Client: The target is a MerR family transcriptional regulator from Micromonospora, possibly just one domain: MATVRIGAVAKATGCTPRALRHYEEHGLIASARAANGYREYDDGVVTRVRNIRHLLDAGLTLDDVRVFLPCLDGDVASAPPSPPVR

The starting binder is a nanobody: QVQLQESGGGLVQAGGSLRLSCAASGTIDSIDLMGWYRQAPGKEREFVATIGSDGNYAYADSVKGRFTISRDNAKNTVYLQMNSLKPEDTAVYYCAVFSLGYNRFDYWGQGTQVTVSS

A model of the two together, with the target as the first chain:
Amino acid sequence: MATVRIGAVAKATGCTPRALRHYEEHGLIASARAANGYREYDDGVVTRVRNIRHLLDAGLTLDDVRVFLPCLDGDVASAPPSPPVR
Amino acid sequence: QVQLQESGGGLVQAGGSLRLSCAASGTIDSIDLMGWYRQAPGKEREFVATIGSDGNYAYADSVKGRFTISRDNAKNTVYLQMNSLKPEDTAVYYCAVFSLGYNRFDYWGQGTQVTVSS
């Protein structure tokens, strides 16, 4: 899976980077540091953030949203890790 | 396409109980969350309770201990048992269902009036 930086996640989701850090503080998303020191996320984070925002717009709190973490990516997504021949 | 059919609203005295039901029908691959929201005149719509297909649930603080959400996955129906009703619970109650993941969508019912008299 490709990784993405916080700015790209923000652009793809319409969130500010501050909102993304807030979600991370609440345990809803996770990042790692790349070798160059930048904060990076798995590619699947965009879907998760979009689902978090959808539920917040419906009026749930972040603590409420955390109850539904397994659903934030949809069904249990088994990533198809097989690299393409290309 | 999902249609939602709400029922169970009405007029009740303070301290009384009502049970709301909402049945979802139509083309439904997966419904992740089923829940209830309410809006009183002059106020914003607020979250009341929601329940996932696994049975995980959340309640707004204002209803904890008084309301119980449940779900019948075989019937795609969500219920809200409302006990110890207060005049502050007076609102139009909306059923909403959410599909989460890559393809997100939500459907909302037309609402059912709950009126709690003092």

Where do they meet?

Consultant: On a largely helical target surface, where Leu55, Ala58, Leu60, Val67, Phe68 and Cys71 form a hydrophobic patch beside polar Arg50, Asn51 and His54. Numbering is sequential along each chain, not by an antibody scheme. All structures and binding changes here are computed predictions, not laboratory measurements.

Client: Take binder swaps Asn56Phe and Phe98Thr. Asn56, in CDR2, rests against target Val67 and Phe68; Phe98, in CDR3, against His54, Leu55 and Ala58.

Consultant: The variant scores far below the start, with no reliable pose. Threonine may cover too little hydrophobic surface, or the new ring may crowd the target.

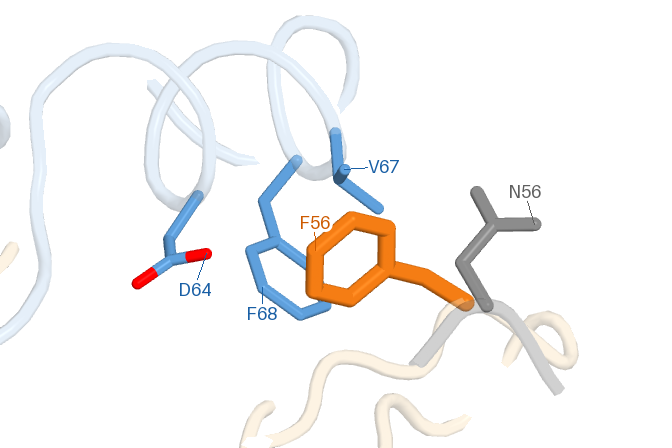
Asn56Phe near target Asp64, Val67 and Phe68, with the old side chain gray, the new one orange and target residues blue. Only one of the repeated predictions is pictured each time, with dashes for its possible hydrogen bonds; only those that persist from model to model count as bonds in the text.

Client: And Asn56Phe with Phe98Leu, at those same contacts?

Consultant: It also ranks far worse, and its placement is uncertain. Keeping position 98 hydrophobic is not enough. The shared Phe56 is a suspect, but both variants also lose the Phe98 ring.

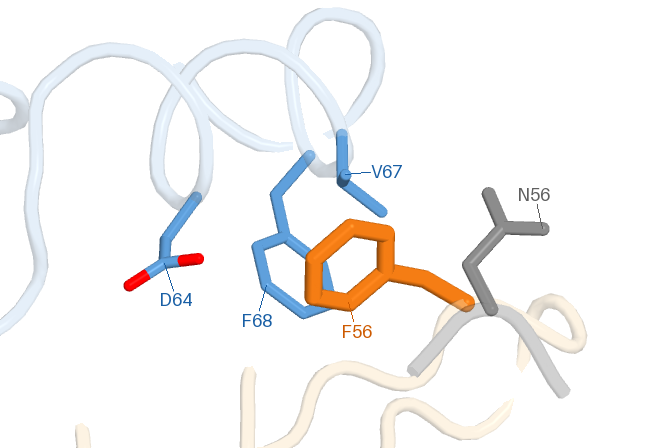
Asn56Phe beside target Asp64, Val67 and Phe68.

Client: What about Thr50Ser and Gly101Thr? Thr50 touches target Phe68, and the Gly101 backbone hydrogen-bonds to target Asn51.

Consultant: The calculation strongly disfavors them and finds no convincing pose. Serine gives up a methyl group, while threonine may strain a CDR3 turn that suits glycine.

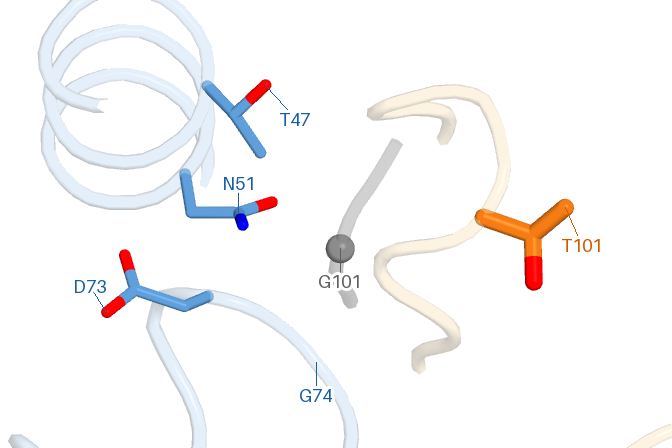
Gly101Thr near target Thr47, Asn51, Asp73 and Gly74.

Client: Suppose Asn56Gln, next to target Val67 and Phe68, comes with Gly101Tyr, at the bond to Asn51.

Consultant: That is predicted to be highly deleterious, with no dependable pose. Both Gly101 replacements fit a need for glycine's small size or flexibility, though neither is isolated.

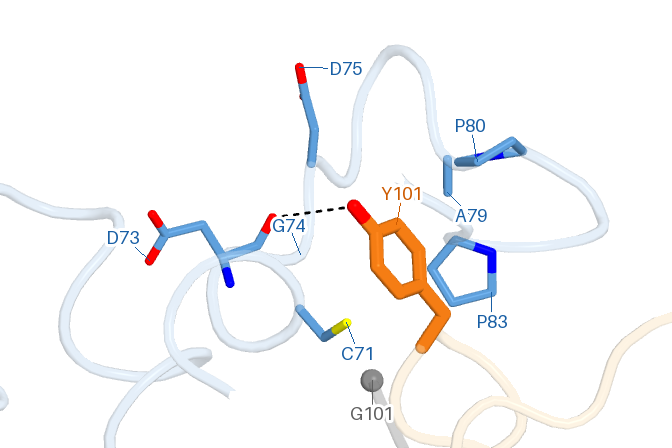
Gly101Tyr with target Cys71, Asp73, Gly74 and Asp75.

Client: How do Asp29Tyr and Arg104Pro fare? Asp29, in CDR1, has no consistent contact. Arg104, in CDR3, lies against target Arg50, Asn51 and His54.

Consultant: The variant ranks better and becomes the best design so far. Pro104 sits against Arg50 and His54, while Tyr29 only grazes target Pro80. Binder Tyr102 gains contact with Arg50 and Asp106 hydrogen-bonds to His54, although binder Phe47 leaves target Gly59. Removing a positive charge beside Arg50 plausibly helps, and proline may steady the loop, but Tyr29 could contribute too.

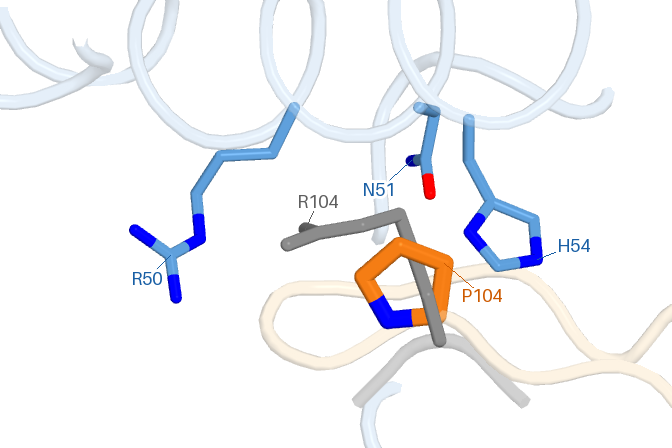
Arg104Pro facing target Arg50, Asn51 and His54.

Client: Building on that, Leu33Tyr and Tyr107Leu? Leu33, in CDR1, contacts target Leu55 and Phe68; Tyr107 contacts target Pro84.

Consultant: They score far below the best design so far, without a trustworthy pose. Tyrosine may be too large and polar for that hydrophobic spot, and losing the Tyr107 ring may also matter.

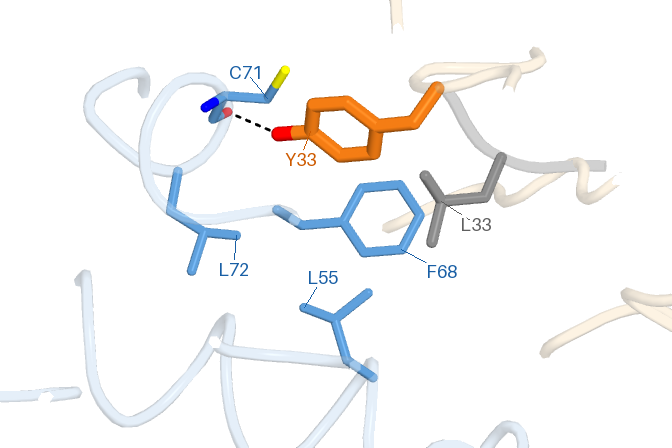
Leu33Tyr among target Leu55, Phe68, Cys71 and Leu72.

Client: Consider Tyr102His with Tyr107Gly. Tyr102 covers target Val46, Thr47 and Arg50, bonding to Arg50 through its backbone. Tyr107 still meets Pro84.

Consultant: The modelled interaction gets much weaker, and the pose is unresolved. Histidine offers a smaller ring, while glycine removes the Pro84 contact and may loosen CDR3.

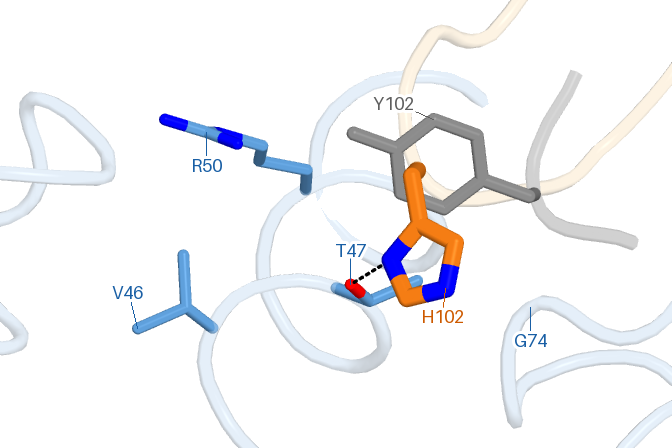
Tyr102His beside target Val46, Thr47 and Arg50.

Client: And Phe105Ser with Asp106Glu? Phe105 leans on target Pro80, and Asp106 hydrogen-bonds to target His54.

Consultant: They are predicted to be neutral and are not kept. Ser105 just brushes His54, and Glu106 rests against it without the bond. Neither original contact seems essential, unless the swaps offset each other.

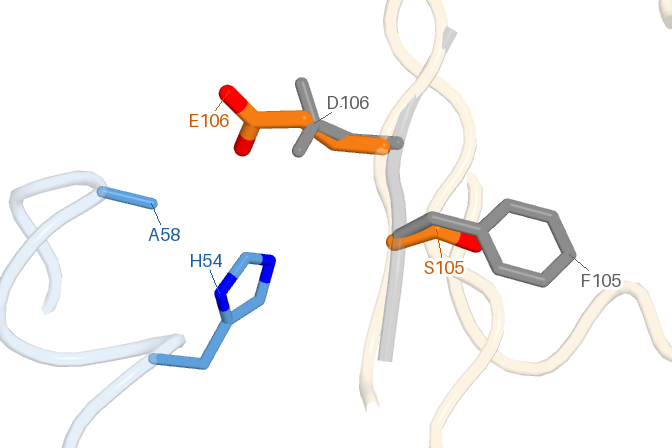
Phe105Ser and Asp106Glu near target His54 and Ala58.

Client: What of Gly52Pro and Phe105Met? Gly52, in CDR2, skims target Phe68, while Phe105 has its Pro80 contact.

Consultant: This variant ranks worse. Pro52 settles against Phe68 and Met105 hardly reaches His54, while binder Asn56 loses its Phe68 contact and a hydrogen bond to the target's Val67 backbone. Proline may distort CDR2, though methionine could share the blame.

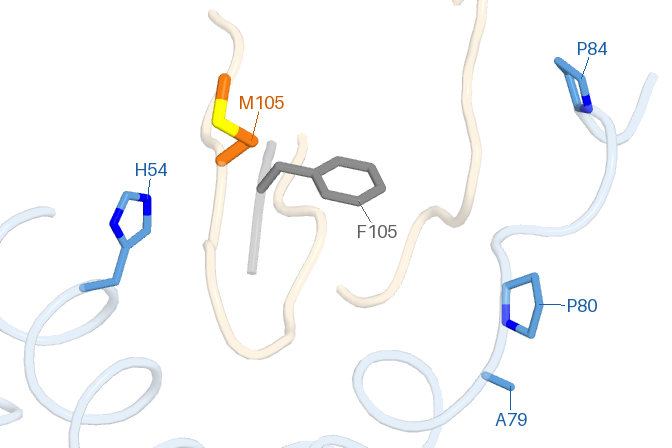
Phe105Met with target His54, Ala79, Pro80 and Pro84.

Client: How about Ile31Ser and Tyr57Ala? Ile31, in CDR1, has no regular target contact, and Tyr57, in CDR2, only grazes Val67 and Phe68.

Consultant: The calculation favors them, so both carry forward. Ser31 nestles against target Cys71 and Gly74 and hydrogen-bonds to the Asp75 backbone; Ala57 stays marginal. Binder Leu33 gains Cys71 and Asp106 lies against His54, while Phe98 loses His54. A small polar residue probably lets CDR1 approach more closely, although Ala57 may contribute. Asn56 loses the same contacts as in the previous variant, so that loss alone seems a poor explanation there.

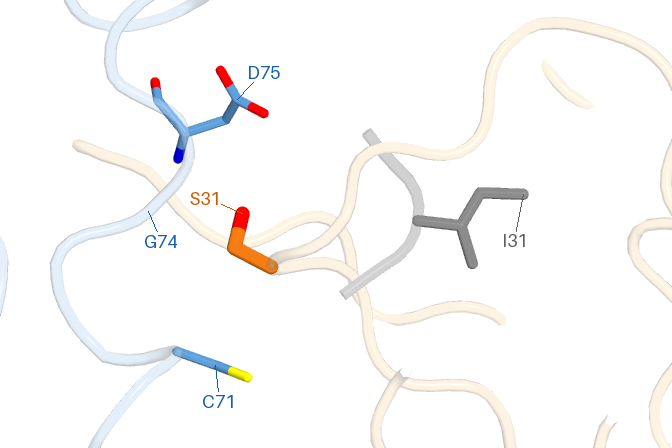
Ile31Ser beside target Cys71, Gly74 and Asp75.

Client: Now Gly52Trp with Leu100Val. Gly52 still skims Phe68; Leu100, in CDR3, contacts target Asn51, Leu55 and Cys71.

Consultant: The variant scores far below the best design so far, with no credible pose. Tryptophan may not fit, and valine may be too short to fill leucine's space.

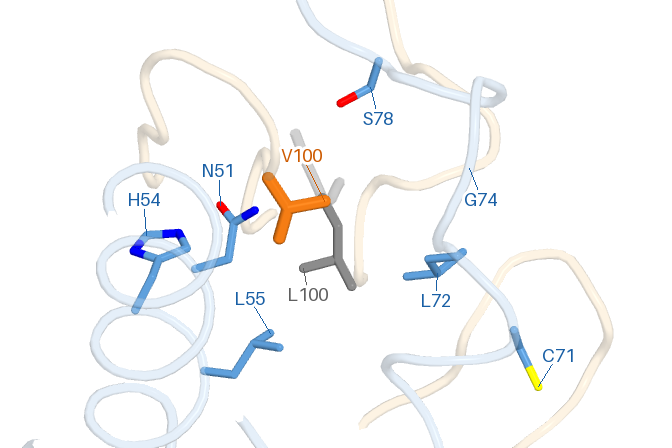
Leu100Val among target Asn51, His54, Leu55 and Cys71.

Client: And Ile51Lys with Phe98Tyr? Binder Ile51 scarcely meets target Phe68, and Phe98 rests on Leu55 and Ala58.

Consultant: The modelled interaction gets weaker. Both new residues keep the old contacts, binder Phe47 regains Gly59, and Asn56 again touches and bonds to Val67, so the contacts do not explain the drop. Lysine might disturb the nanobody's core, or the hydroxyl might suit the hydrophobic patch poorly.

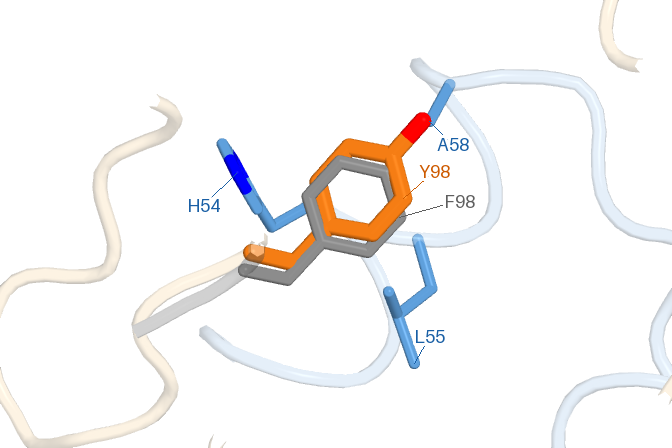
Phe98Tyr facing target His54, Leu55 and Ala58.

Client: What happens with Gly52Ser and Asn56Asp? Both original residues lightly touch target Phe68, and Asn56 also brushes Val67.

Consultant: The variant ranks about level and is set aside. Ser52 makes fuller contact with Phe68, while Asp56 stays peripheral. Modest changes seem tolerated at this edge.

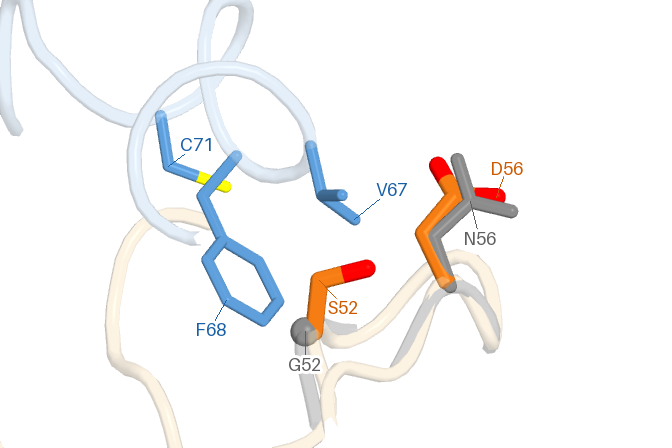
Gly52Ser and Asn56Asp near target Val67, Phe68 and Cys71.

Client: Then Asn56Asp with Asp106Ser? Asn56 has those same light contacts, and Asp106 touches and hydrogen-bonds to target His54.

Consultant: This pair is predicted to be beneficial and gives the best design so far. Ser106 keeps the hydrogen bond and Asp56 remains marginal. Binder Tyr102 loses a hydrogen bond to Arg50, though its backbone bond persists. Since Asn56Asp was neutral alongside Gly52Ser, a small, uncharged partner for His54 is the likelier cause, but the contacts show no clear gain.

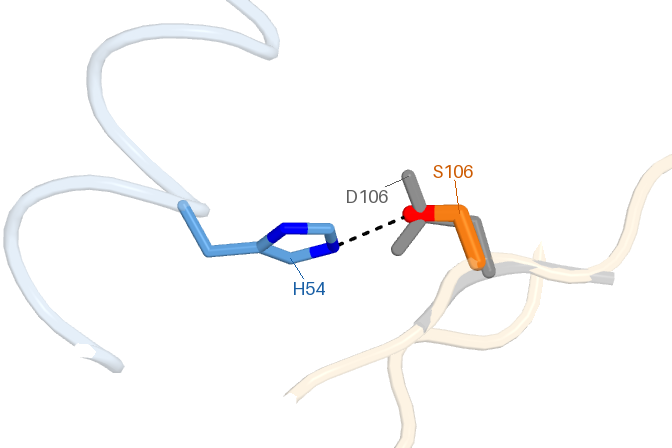
Asp106Ser beside target His54.

Client: What about Thr50Leu and Leu100Phe? Thr50 meets target Phe68. Leu100 contacts Asn51, Leu55 and Cys71, and its backbone bonds to target Ser78.

Consultant: They score about the same and are not adopted. Leu50 adds target Leu60; Phe100 adds His54 and Leu72 but drops the Ser78 bond. Binder Phe98 and the Phe105 backbone engage His54 as Ser106 loses its bond there, and Tyr102 trades target Pro80 for another bond to Arg50. The larger hydrophobic residues seem to fit, with gains and losses cancelling.

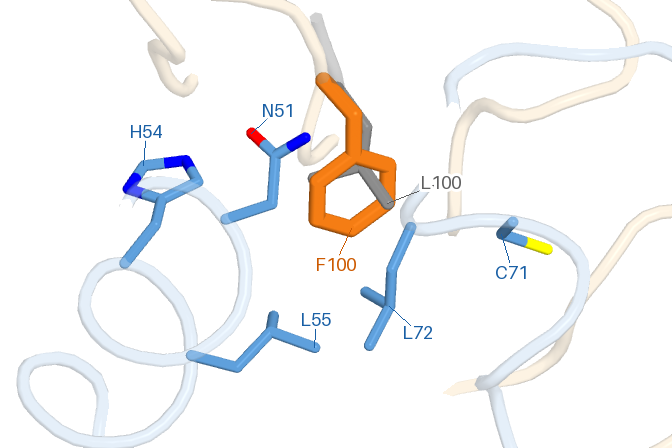
Leu100Phe among target Asn51, His54, Leu55, Cys71 and Leu72.

Client: Take Ser31Asp with Leu33Thr. Ser31 meets target Cys71, Gly74 and the Asp75 backbone; Leu33 meets Leu55, Phe68 and Cys71.

Consultant: They rank far worse, leaving the pose uncertain. Aspartate could be repelled by target Asp73 and Asp75, and threonine probably covers the hydrophobic patch less well.

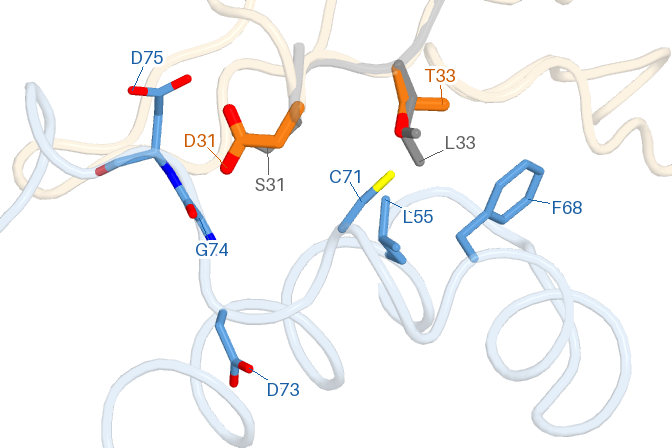
Ser31Asp and Leu33Thr near target Leu55, Phe68, Cys71, Asp73 and Asp75.

Client: And Ile51Val with Pro104Ser? Ile51 grazes target Phe68, while Pro104 lies against Arg50, Asn51 and His54.

Consultant: The calculation strongly disfavors this variant. Val51 stays marginal. Ser104 touches His54 and hydrogen-bonds to Asn51, but binder Gly101 loses its own Asn51 bond and Tyr102 stops packing against Arg50. That suggests proline holds CDR3 in a useful shape, although both variants replacing Ile51 rank worse, so valine may contribute.

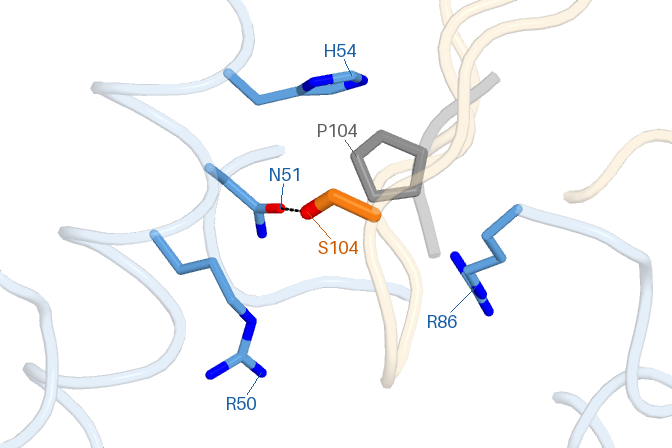
Pro104Ser facing target Arg50, Asn51 and His54.

Client: How do Leu33Lys and Ser106Ile fare? Leu33 sits on target Leu55, Phe68 and Cys71, and Ser106 bonds to His54.

Consultant: They are predicted to be highly deleterious, with no reliable pose. Lysine would bring a charge into the hydrophobic patch, and isoleucine's side chain cannot hydrogen-bond to His54.

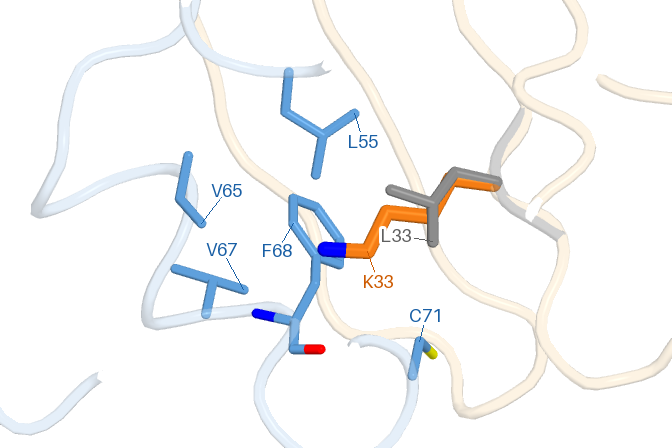
Leu33Lys near target Leu55, Val67, Phe68 and Cys71.

Client: Which design comes out best overall?

Consultant: The one carrying Asp29Tyr, Ile31Ser, Asn56Asp, Tyr57Ala, Arg104Pro and Asp106Ser. It ranks far better than the start, and its predicted interface, where Tyr29 now rests on target Asp75 and Ala77, is moderately confident.

Its sequence is: QVQLQESGGGLVQAGGSLRLSCAASGTIYSSDLMGWYRQAPGKEREFVATIGSDGDAAYADSVKGRFTISRDNAKNTVYLQMNSLKPEDTAVYYCAVFSLGYNPFSYWGQGTQVTVSS

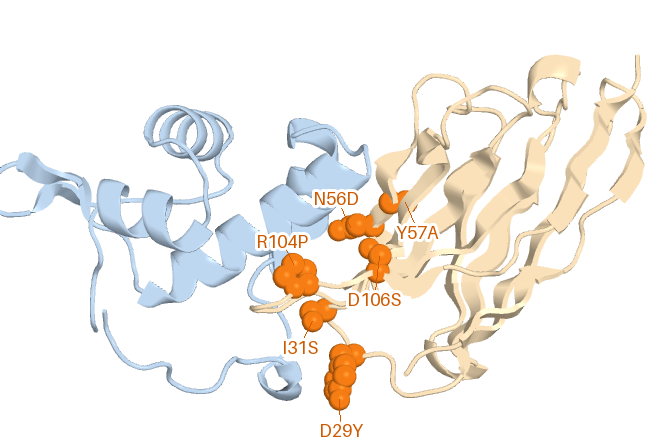
The whole final complex, with the target pale blue, the binder pale orange and side chains that differ from the start as orange spheres.

Client: So what does this target want from a binder?

Consultant: The predictions favor hydrophobic cover over target Leu55, Ala58, Phe68 and Cys71, supplied by binder Leu33, Phe98 and Leu100. Around them, binder Tyr37 meets target Ala58, Phe47 meets Leu60, and binder Thr50 and Ala58 meet Phe68. Extra bulk at positions 50 and 100 together brings no predicted gain.

Along target Arg50, Asn51 and His54, they favor a well-shaped CDR3: glycine at 101, tyrosine at 102, Asn103 bonding to Arg50, and proline at 104. Small, uncharged hydrogen-bonding residues suit position 106, beside His54, and position 31, beside the Asp75 backbone.

They argue against positive charge near Arg50, negative charge near Asp75, polar or charged replacements for Leu33, large rings at 52 or 56, and replacing Ile51, Phe98, Gly101 or Tyr107. Because every variant pairs two swaps, these preferences for single positions remain inferences.